# Side-chain swaps in a nanobody against a (2Fe-2S)-binding protein

The target was a (2Fe-2S)-binding protein from Schleiferiaceae.

Target sequence: MPILEFKGKTLVITTDKPLRNQLIEAGLSPHNGQSQWLNCKGLGTCGTCCIRIDSALCSEPTPLEKWRLNFPPFKNGLKKGLRLACQTHLLDDGKAEKGRGFWGEEFD

Starting nanobody, numbered sequentially along the chain: QVQLQESGGGLVQPGGSLRLSCAASGSIFGIKSEGWYRQTPGNQRELVATINTNDVKFYADSLKGRFTISRENAENTVYLQMNSLKPEDTAIYYCKYIRRLSDFSGEDYWGQGTQVTVSS

All structures and binding effects here, however plausible, were computed rather than measured.

## Candidate 1

The model said that swapping isoleucine 98 to leucine greatly weakened the interface. In the binder's CDR3 loop, Ile98 had only grazed target Ala56, Leu57 and Asp92. The variant could not be placed reliably, and such light contacts did not explain so large a loss.

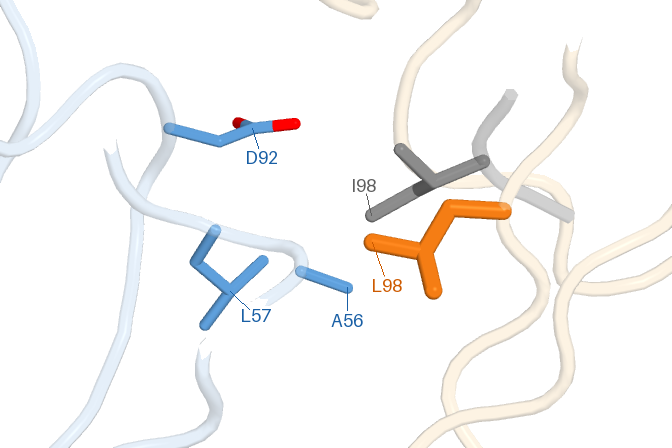
Isoleucine 98 to leucine near target Ala56, Leu57 and Asp92, with the old side chain gray, the new one orange and target residues blue. Only one of the repeated predictions is pictured each time, with dashes for its possible hydrogen bonds; some don't hold up in repeat predictions, and the text doesn't count them.

## Candidate 2

Here phenylalanine 58 to leucine, with glycine 106 to arginine, kept predicted binding about steady. In CDR2, Phe58 had rested against target Arg52, Ile53 and Asp54; the smaller leucine exchanged Arg52 for Glu97. In CDR3, Gly106 had made no lasting contact, whereas arginine reached target Leu91 and formed a salt bridge with Asp92. Binder Thr50, Lys57 and Arg100 lost hydrogen bonds, so gains and losses may have cancelled. The starting design stayed in place.

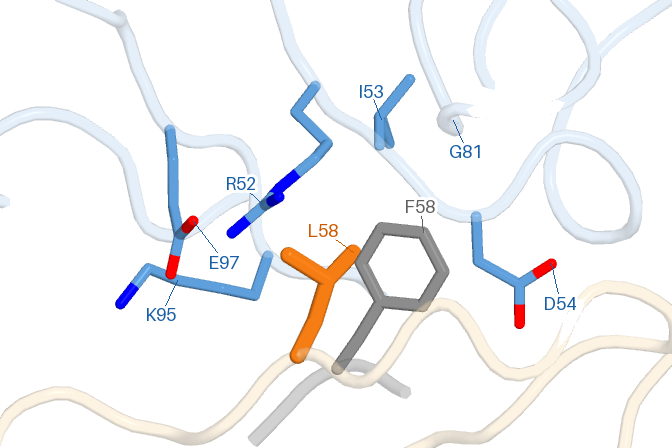
Phenylalanine 58 to leucine among target Arg52, Ile53, Asp54 and Glu97.

## Candidate 3

Serine 33 to leucine, together with glycine 106 to arginine, sharply weakened predicted binding. Ser33, in CDR1, had hydrogen-bonded to target Asp54, which a leucine side chain cannot do. That was a plausible cause, but no dependable structure emerged to confirm it.

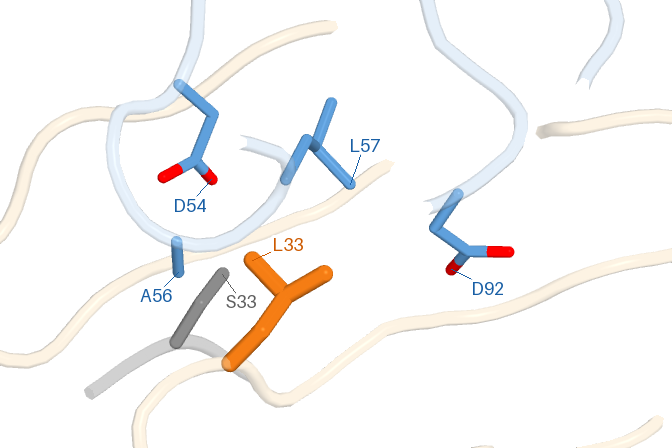
Serine 33 to leucine beside target Asp54, Ala56 and Leu57.

## Candidate 4

With valine 56 to tyrosine and glycine 106 to arginine, the modelled interaction was severely undermined. Val56, in CDR2, had leaned on target Lys80. The variant's binding position was uncertain, but a bulky ring may have been hard to fit in valine's place.

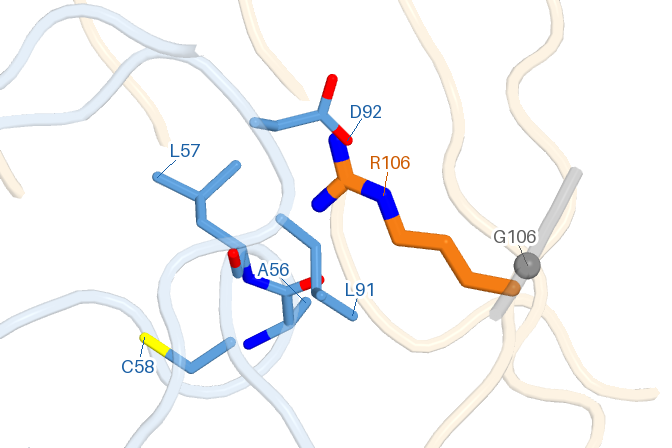
Glycine 106 to arginine near target Leu91 and Asp92, with the variant laid onto the earlier design's pose.

## Candidate 5

For phenylalanine 29 to alanine plus phenylalanine 58 to leucine, predicted binding was lower, and the complex was poorly defined. Phe29, in CDR1, had no regular contact with the target, though it may have supported its own loop. Phe58 had covered target Arg52, Ile53 and Asp54. Neither swap could be blamed alone.

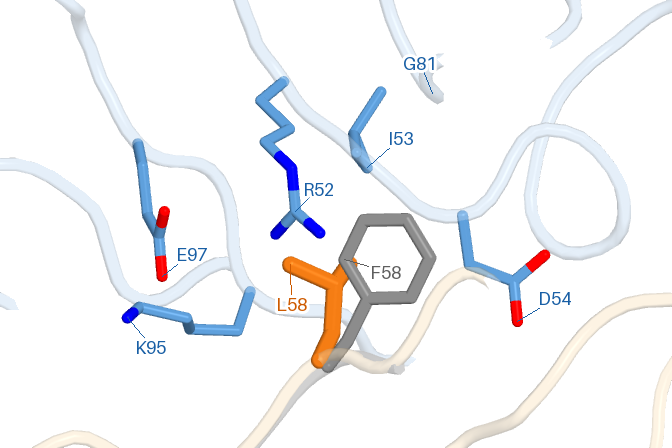
Phenylalanine 58 to leucine near target Arg52, Ile53 and Asp54, superimposed on the earlier design's pose.

## Candidate 6

The model said that valine 56 to tyrosine, with isoleucine 98 to leucine, weakened the interface substantially. It found no convincing arrangement to replace the valine's contact with target Lys80. Since the leucine had been costly by itself, this revealed little about the tyrosine.

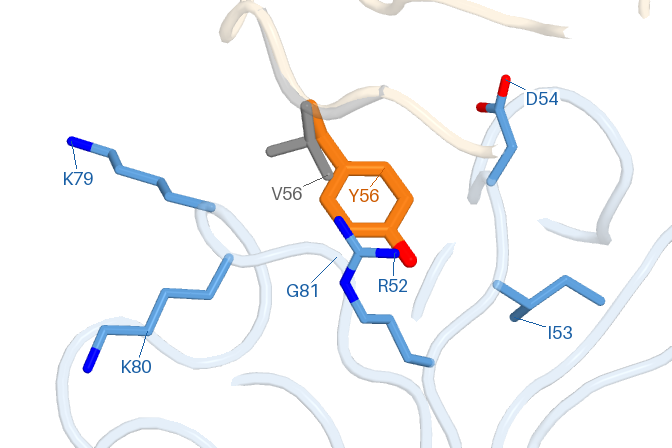
Valine 56 to tyrosine near target Lys79, Lys80 and Gly81, overlaid on the earlier design's pose.

## Candidate 7

Here isoleucine 98 to leucine, with glycine 106 to arginine, left predicted binding roughly level. Leu98 settled against target Ala56, and Arg106 lay on Leu91 without bridging to Asp92. Binder Arg100 lost its hydrogen bond to the target's Ala56 backbone. Compared with candidate 1, the arginine appeared to offset the leucine's cost, but the starting design remained the best so far.

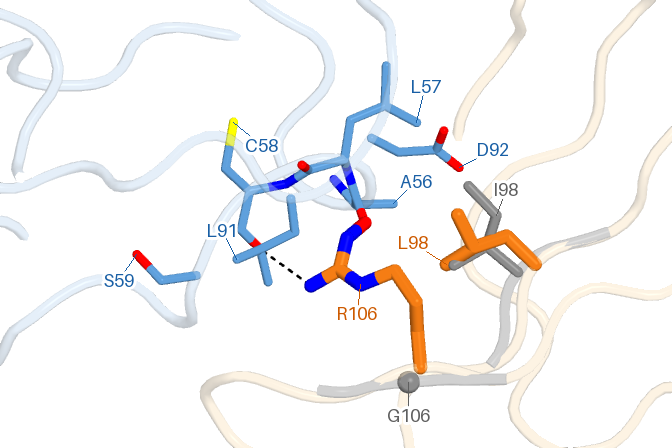
Isoleucine 98 to leucine and glycine 106 to arginine near target Ala56, Leu57, Leu91 and Asp92.

## Candidate 8

Glycine 106 to arginine, on its own, improved predicted binding. Where glycine had offered no side chain, arginine lay against target Leu91 and Asp92, hydrogen-bonded to the Leu91 backbone and formed a salt bridge with Asp92. A long, positively charged side chain seemed well suited to this acidic loop. Binder Leu47 also gained contact with target Lys95, although Arg100 released the target's Ala56 backbone.

This became the best design so far, and later candidates carried Arg106. The result also suggested that the arginine's partner swaps had held back candidates 2, 3, 4 and 7.

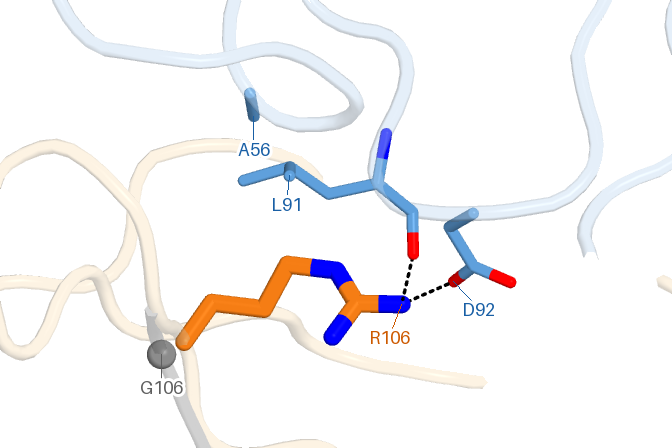
Glycine 106 to arginine with target Ala56, Leu91 and Asp92.

## Candidate 9

With asparagine 54 to tryptophan and isoleucine 98 to tyrosine, the predicted interaction was badly undermined. Binder Asn54, in CDR2, had touched target Lys79, while Ile98 had brushed Ala56 and Leu57. Both replacements were much bulkier, so crowding was possible, but the model gave no trustworthy complex to inspect.

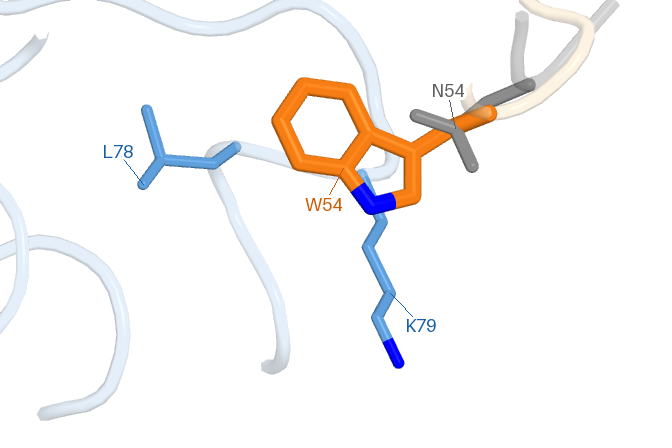
Asparagine 54 to tryptophan beside target Leu78 and Lys79.

## Candidate 10

For serine 33 to alanine with arginine 100 to leucine, predicted binding was far lower, and the binder's placement was unresolved. Alanine lacked the hydroxyl that had bonded to target Asp54. Leucine, in CDR3, could reproduce neither the arginine's salt bridge with target Glu60 nor its hydrogen bonds to the Ser55 and Cys58 backbone. The pairing hid which loss mattered more.

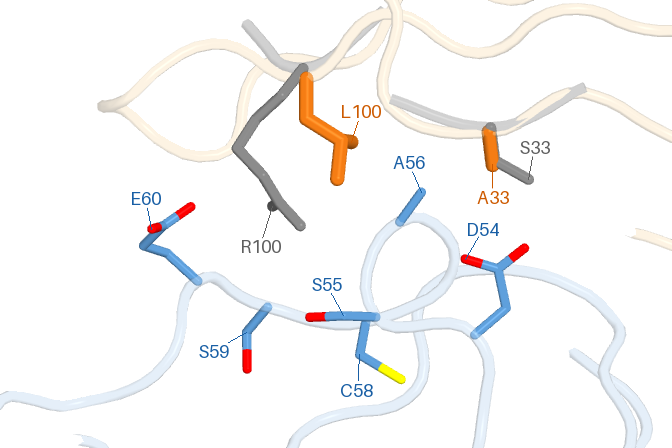
Arginine 100 to leucine and serine 33 to alanine near target Asp54, Ser55, Cys58 and Glu60, laid onto the earlier design's pose.

## Candidate 11

The model said that phenylalanine 58 to arginine greatly weakened the interface, leaving no credible bound structure. The ring had lain across target Arg52, Ile53 and Asp54. Arginine probably replaced that flat, nonpolar surface poorly, and it may have been repelled by target Arg52 and Lys95.

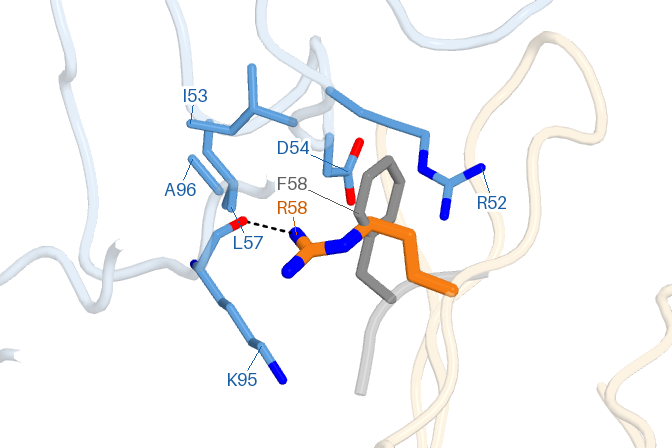
Phenylalanine 58 to arginine among target Arg52, Ile53, Asp54 and Lys95.

## Candidate 12

Here phenylalanine 104 to tryptophan, with serine 105 to methionine, lowered predicted binding. In CDR3, tryptophan kept the phenylalanine's contacts with target Ser59 and His89 and added Leu91, but methionine lost the serine's faint touch on Leu91. Binder Leu47 also stopped packing against target Lys95, as did Arg100 against Glu60. These losses may have outweighed the larger ring's reach.

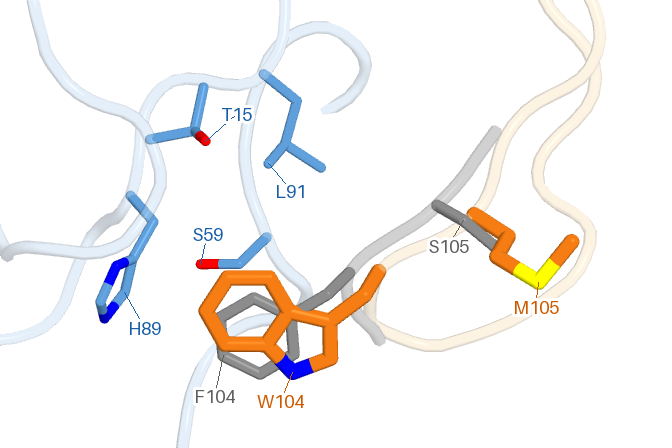
Phenylalanine 104 to tryptophan and serine 105 to methionine near target Ser59, His89 and Leu91.

## Candidate 13

Lysine 57 to tryptophan, with isoleucine 98 to methionine, markedly weakened predicted binding. Lys57, in CDR2, had bonded to target Arg52 through its backbone, which tryptophan could in principle also do. Ile98 had sat lightly against target Ala56 and Leu57. With the new complex uncertain, the contacts left the cause open.

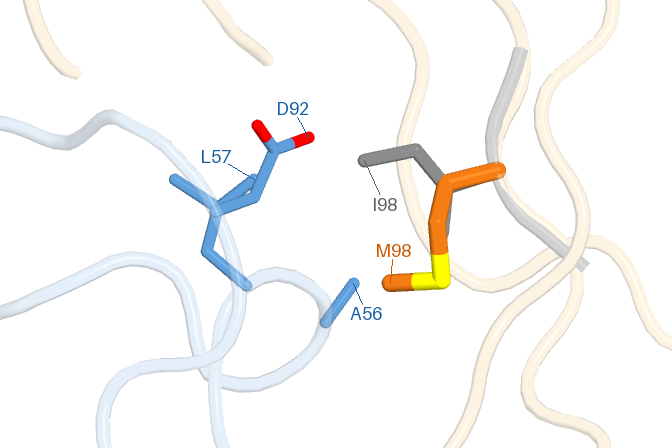
Isoleucine 98 to methionine near target Ala56, Leu57 and Asp92, superimposed on the earlier design's pose.

## Candidate 14

With phenylalanine 58 to arginine and aspartate 103 to histidine, the modelled interaction was heavily undermined. Asp103, in CDR3, had shared a backbone hydrogen bond with target Glu60 despite their like charges. Histidine might have eased that repulsion, but Arg58 had already been costly alone, and again no clear binding mode appeared.

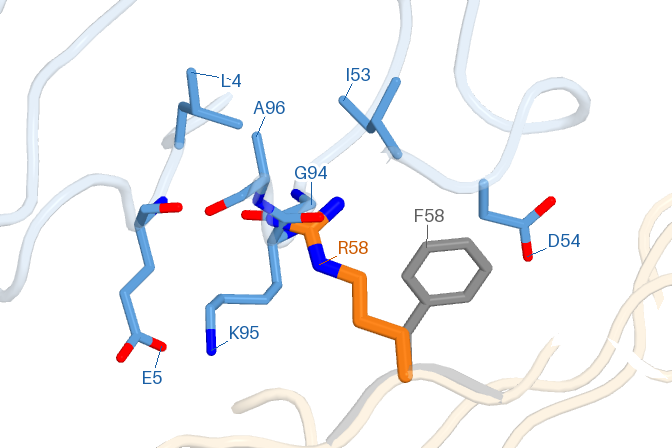
Phenylalanine 58 to arginine near target Ile53, Asp54 and Lys95, overlaid on the earlier design's pose.

## Candidate 15

For threonine 53 to aspartate with serine 105 to proline, predicted binding was higher. Binder position 53, in CDR2, made no lasting target contact before or after, and proline gave up the serine's slight touch on target Leu91. Binder Arg100 moved a hydrogen bond from the target's Ser55 backbone to Ala56 and packed less against Glu60, while Asp103 lost its backbone bond to Glu60.

These contacts did not explain the gain. Proline may have stiffened CDR3, but neither swap was tested alone. Both were carried forward in the new best design so far.

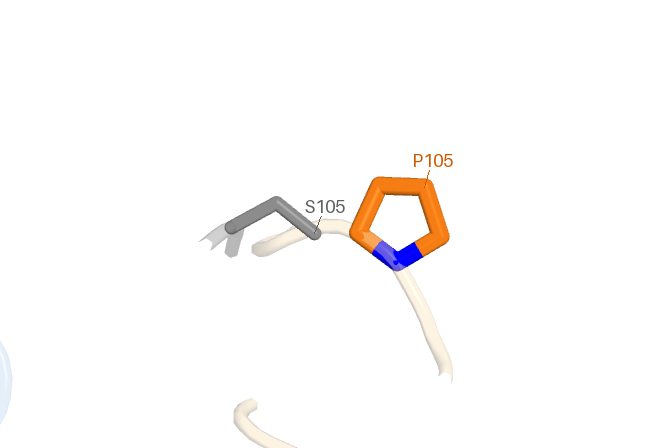
Serine 105 to proline, with the old binder laid onto the new pose and no target residue close enough to draw.

## Candidate 16

The model said that asparagine 52 to alanine, with arginine 100 to phenylalanine, left the interface about as strong. Binder position 52, in CDR2, still only skimmed target Asp54. Phenylalanine lost the arginine's salt bridge with target Glu60 and its bonds to the Ala56 and Cys58 backbone.

New hydrogen bonds, from binder Tyr37 to the target's Asp93 backbone and from Arg106 to the Ala56 backbone, may have compensated. Arg100 therefore looked replaceable in this setting, although neither swap was kept.

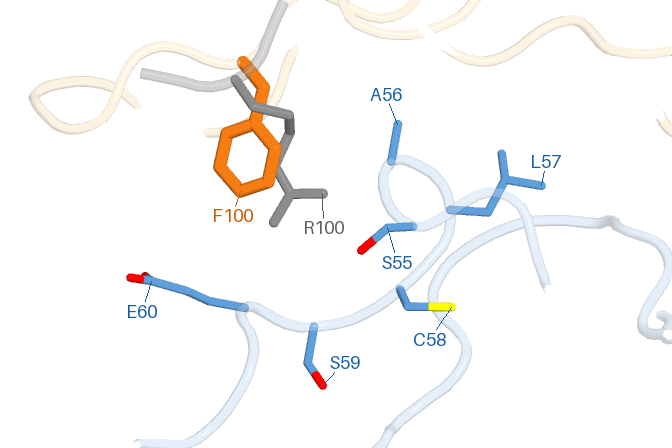
Arginine 100 to phenylalanine near target Ala56, Cys58 and Glu60.

## Candidate 17

Here serine 33 to leucine lowered predicted binding steeply. Leucine pressed against target Asp54 and Leu57 but could not keep the serine's hydrogen bond, and binder Thr50 lost its own bond to Asp54. Binder Asn52 picked one up, evidently without making good the loss. Covering a carboxylate with a nonpolar group while removing its hydroxyl partners was the likely cost, consistent with candidates 3 and 10.

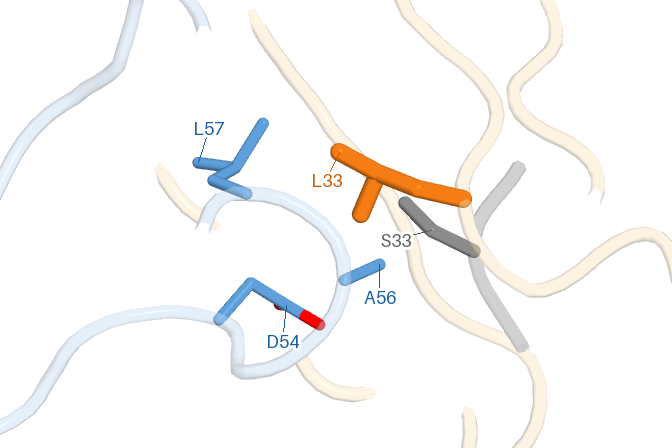
Serine 33 to leucine against target Asp54, Ala56 and Leu57.

## Candidate 18

Asparagine 52 to serine, with aspartate 108 to serine, improved predicted binding. Binder position 52 remained at the fringe of target Asp54. In CDR3, Asp108 had placed a negative charge near target Asp92, and the neutral serine only grazed that residue. Binder Tyr37 bonded to the target's Asp93 backbone, Arg106 took over the Ala56 backbone bond from Arg100, and Arg100 packed against Glu60 again. Relief of charge repulsion was a reasonable explanation, though the swaps were not separated. Both were kept.

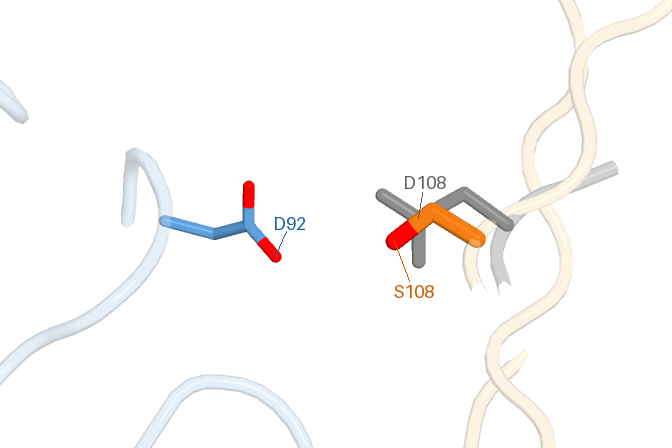
Aspartate 108 to serine beside target Asp92.

## What the predictions favored

Candidate 18 was the overall best, with a confidently modelled interface and far better predicted binding than the start. It carried asparagine 52 to serine, threonine 53 to aspartate, serine 105 to proline, glycine 106 to arginine and aspartate 108 to serine.

Final sequence: QVQLQESGGGLVQPGGSLRLSCAASGSIFGIKSEGWYRQTPGNQRELVATISDNDVKFYADSLKGRFTISRENAENTVYLQMNSLKPEDTAIYYCKYIRRLSDFPRESYWGQGTQVTVSS

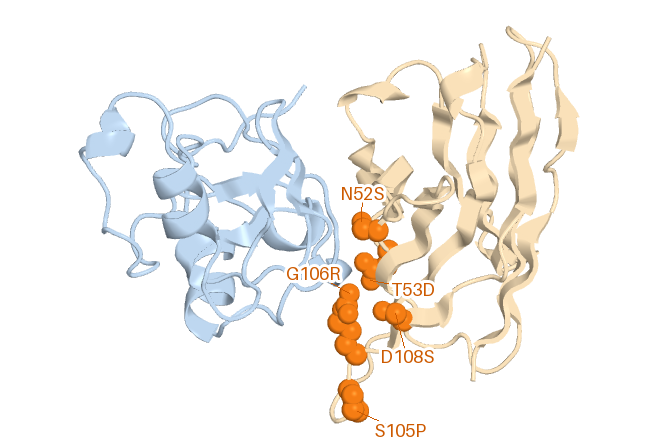
The final complex, with the target pale blue, the binder pale orange and side chains that differ from the start as orange spheres.

Around target Asp92, the predictions favored positive charge, supplied by binder Lys96 and Arg106, and probably a neutral residue at 108. At target Asp54, they favored small hydrogen-bond donors, binder Ser33 and Thr50. Binder Phe58 provided an aromatic face for target Arg52, Ile53, Asp54 and Lys95, while Val56 and Ile98 supplied compact, branched packing beside target Lys80 and Leu57, respectively.

Binder Arg100 paired with target Glu60 but appeared less essential. Framework residues Tyr37, Leu47 and Asp61, along with the Tyr59 backbone, held the target's Asp93 to Lys95 stretch, though none was varied.

The predictions argued most directly against leucine at binder position 33, arginine at 58 and leucine at 98. With less certainty, because those swaps came in pairs, they also discouraged bulky aromatic rings at binder positions 54, 56, 57 and 98.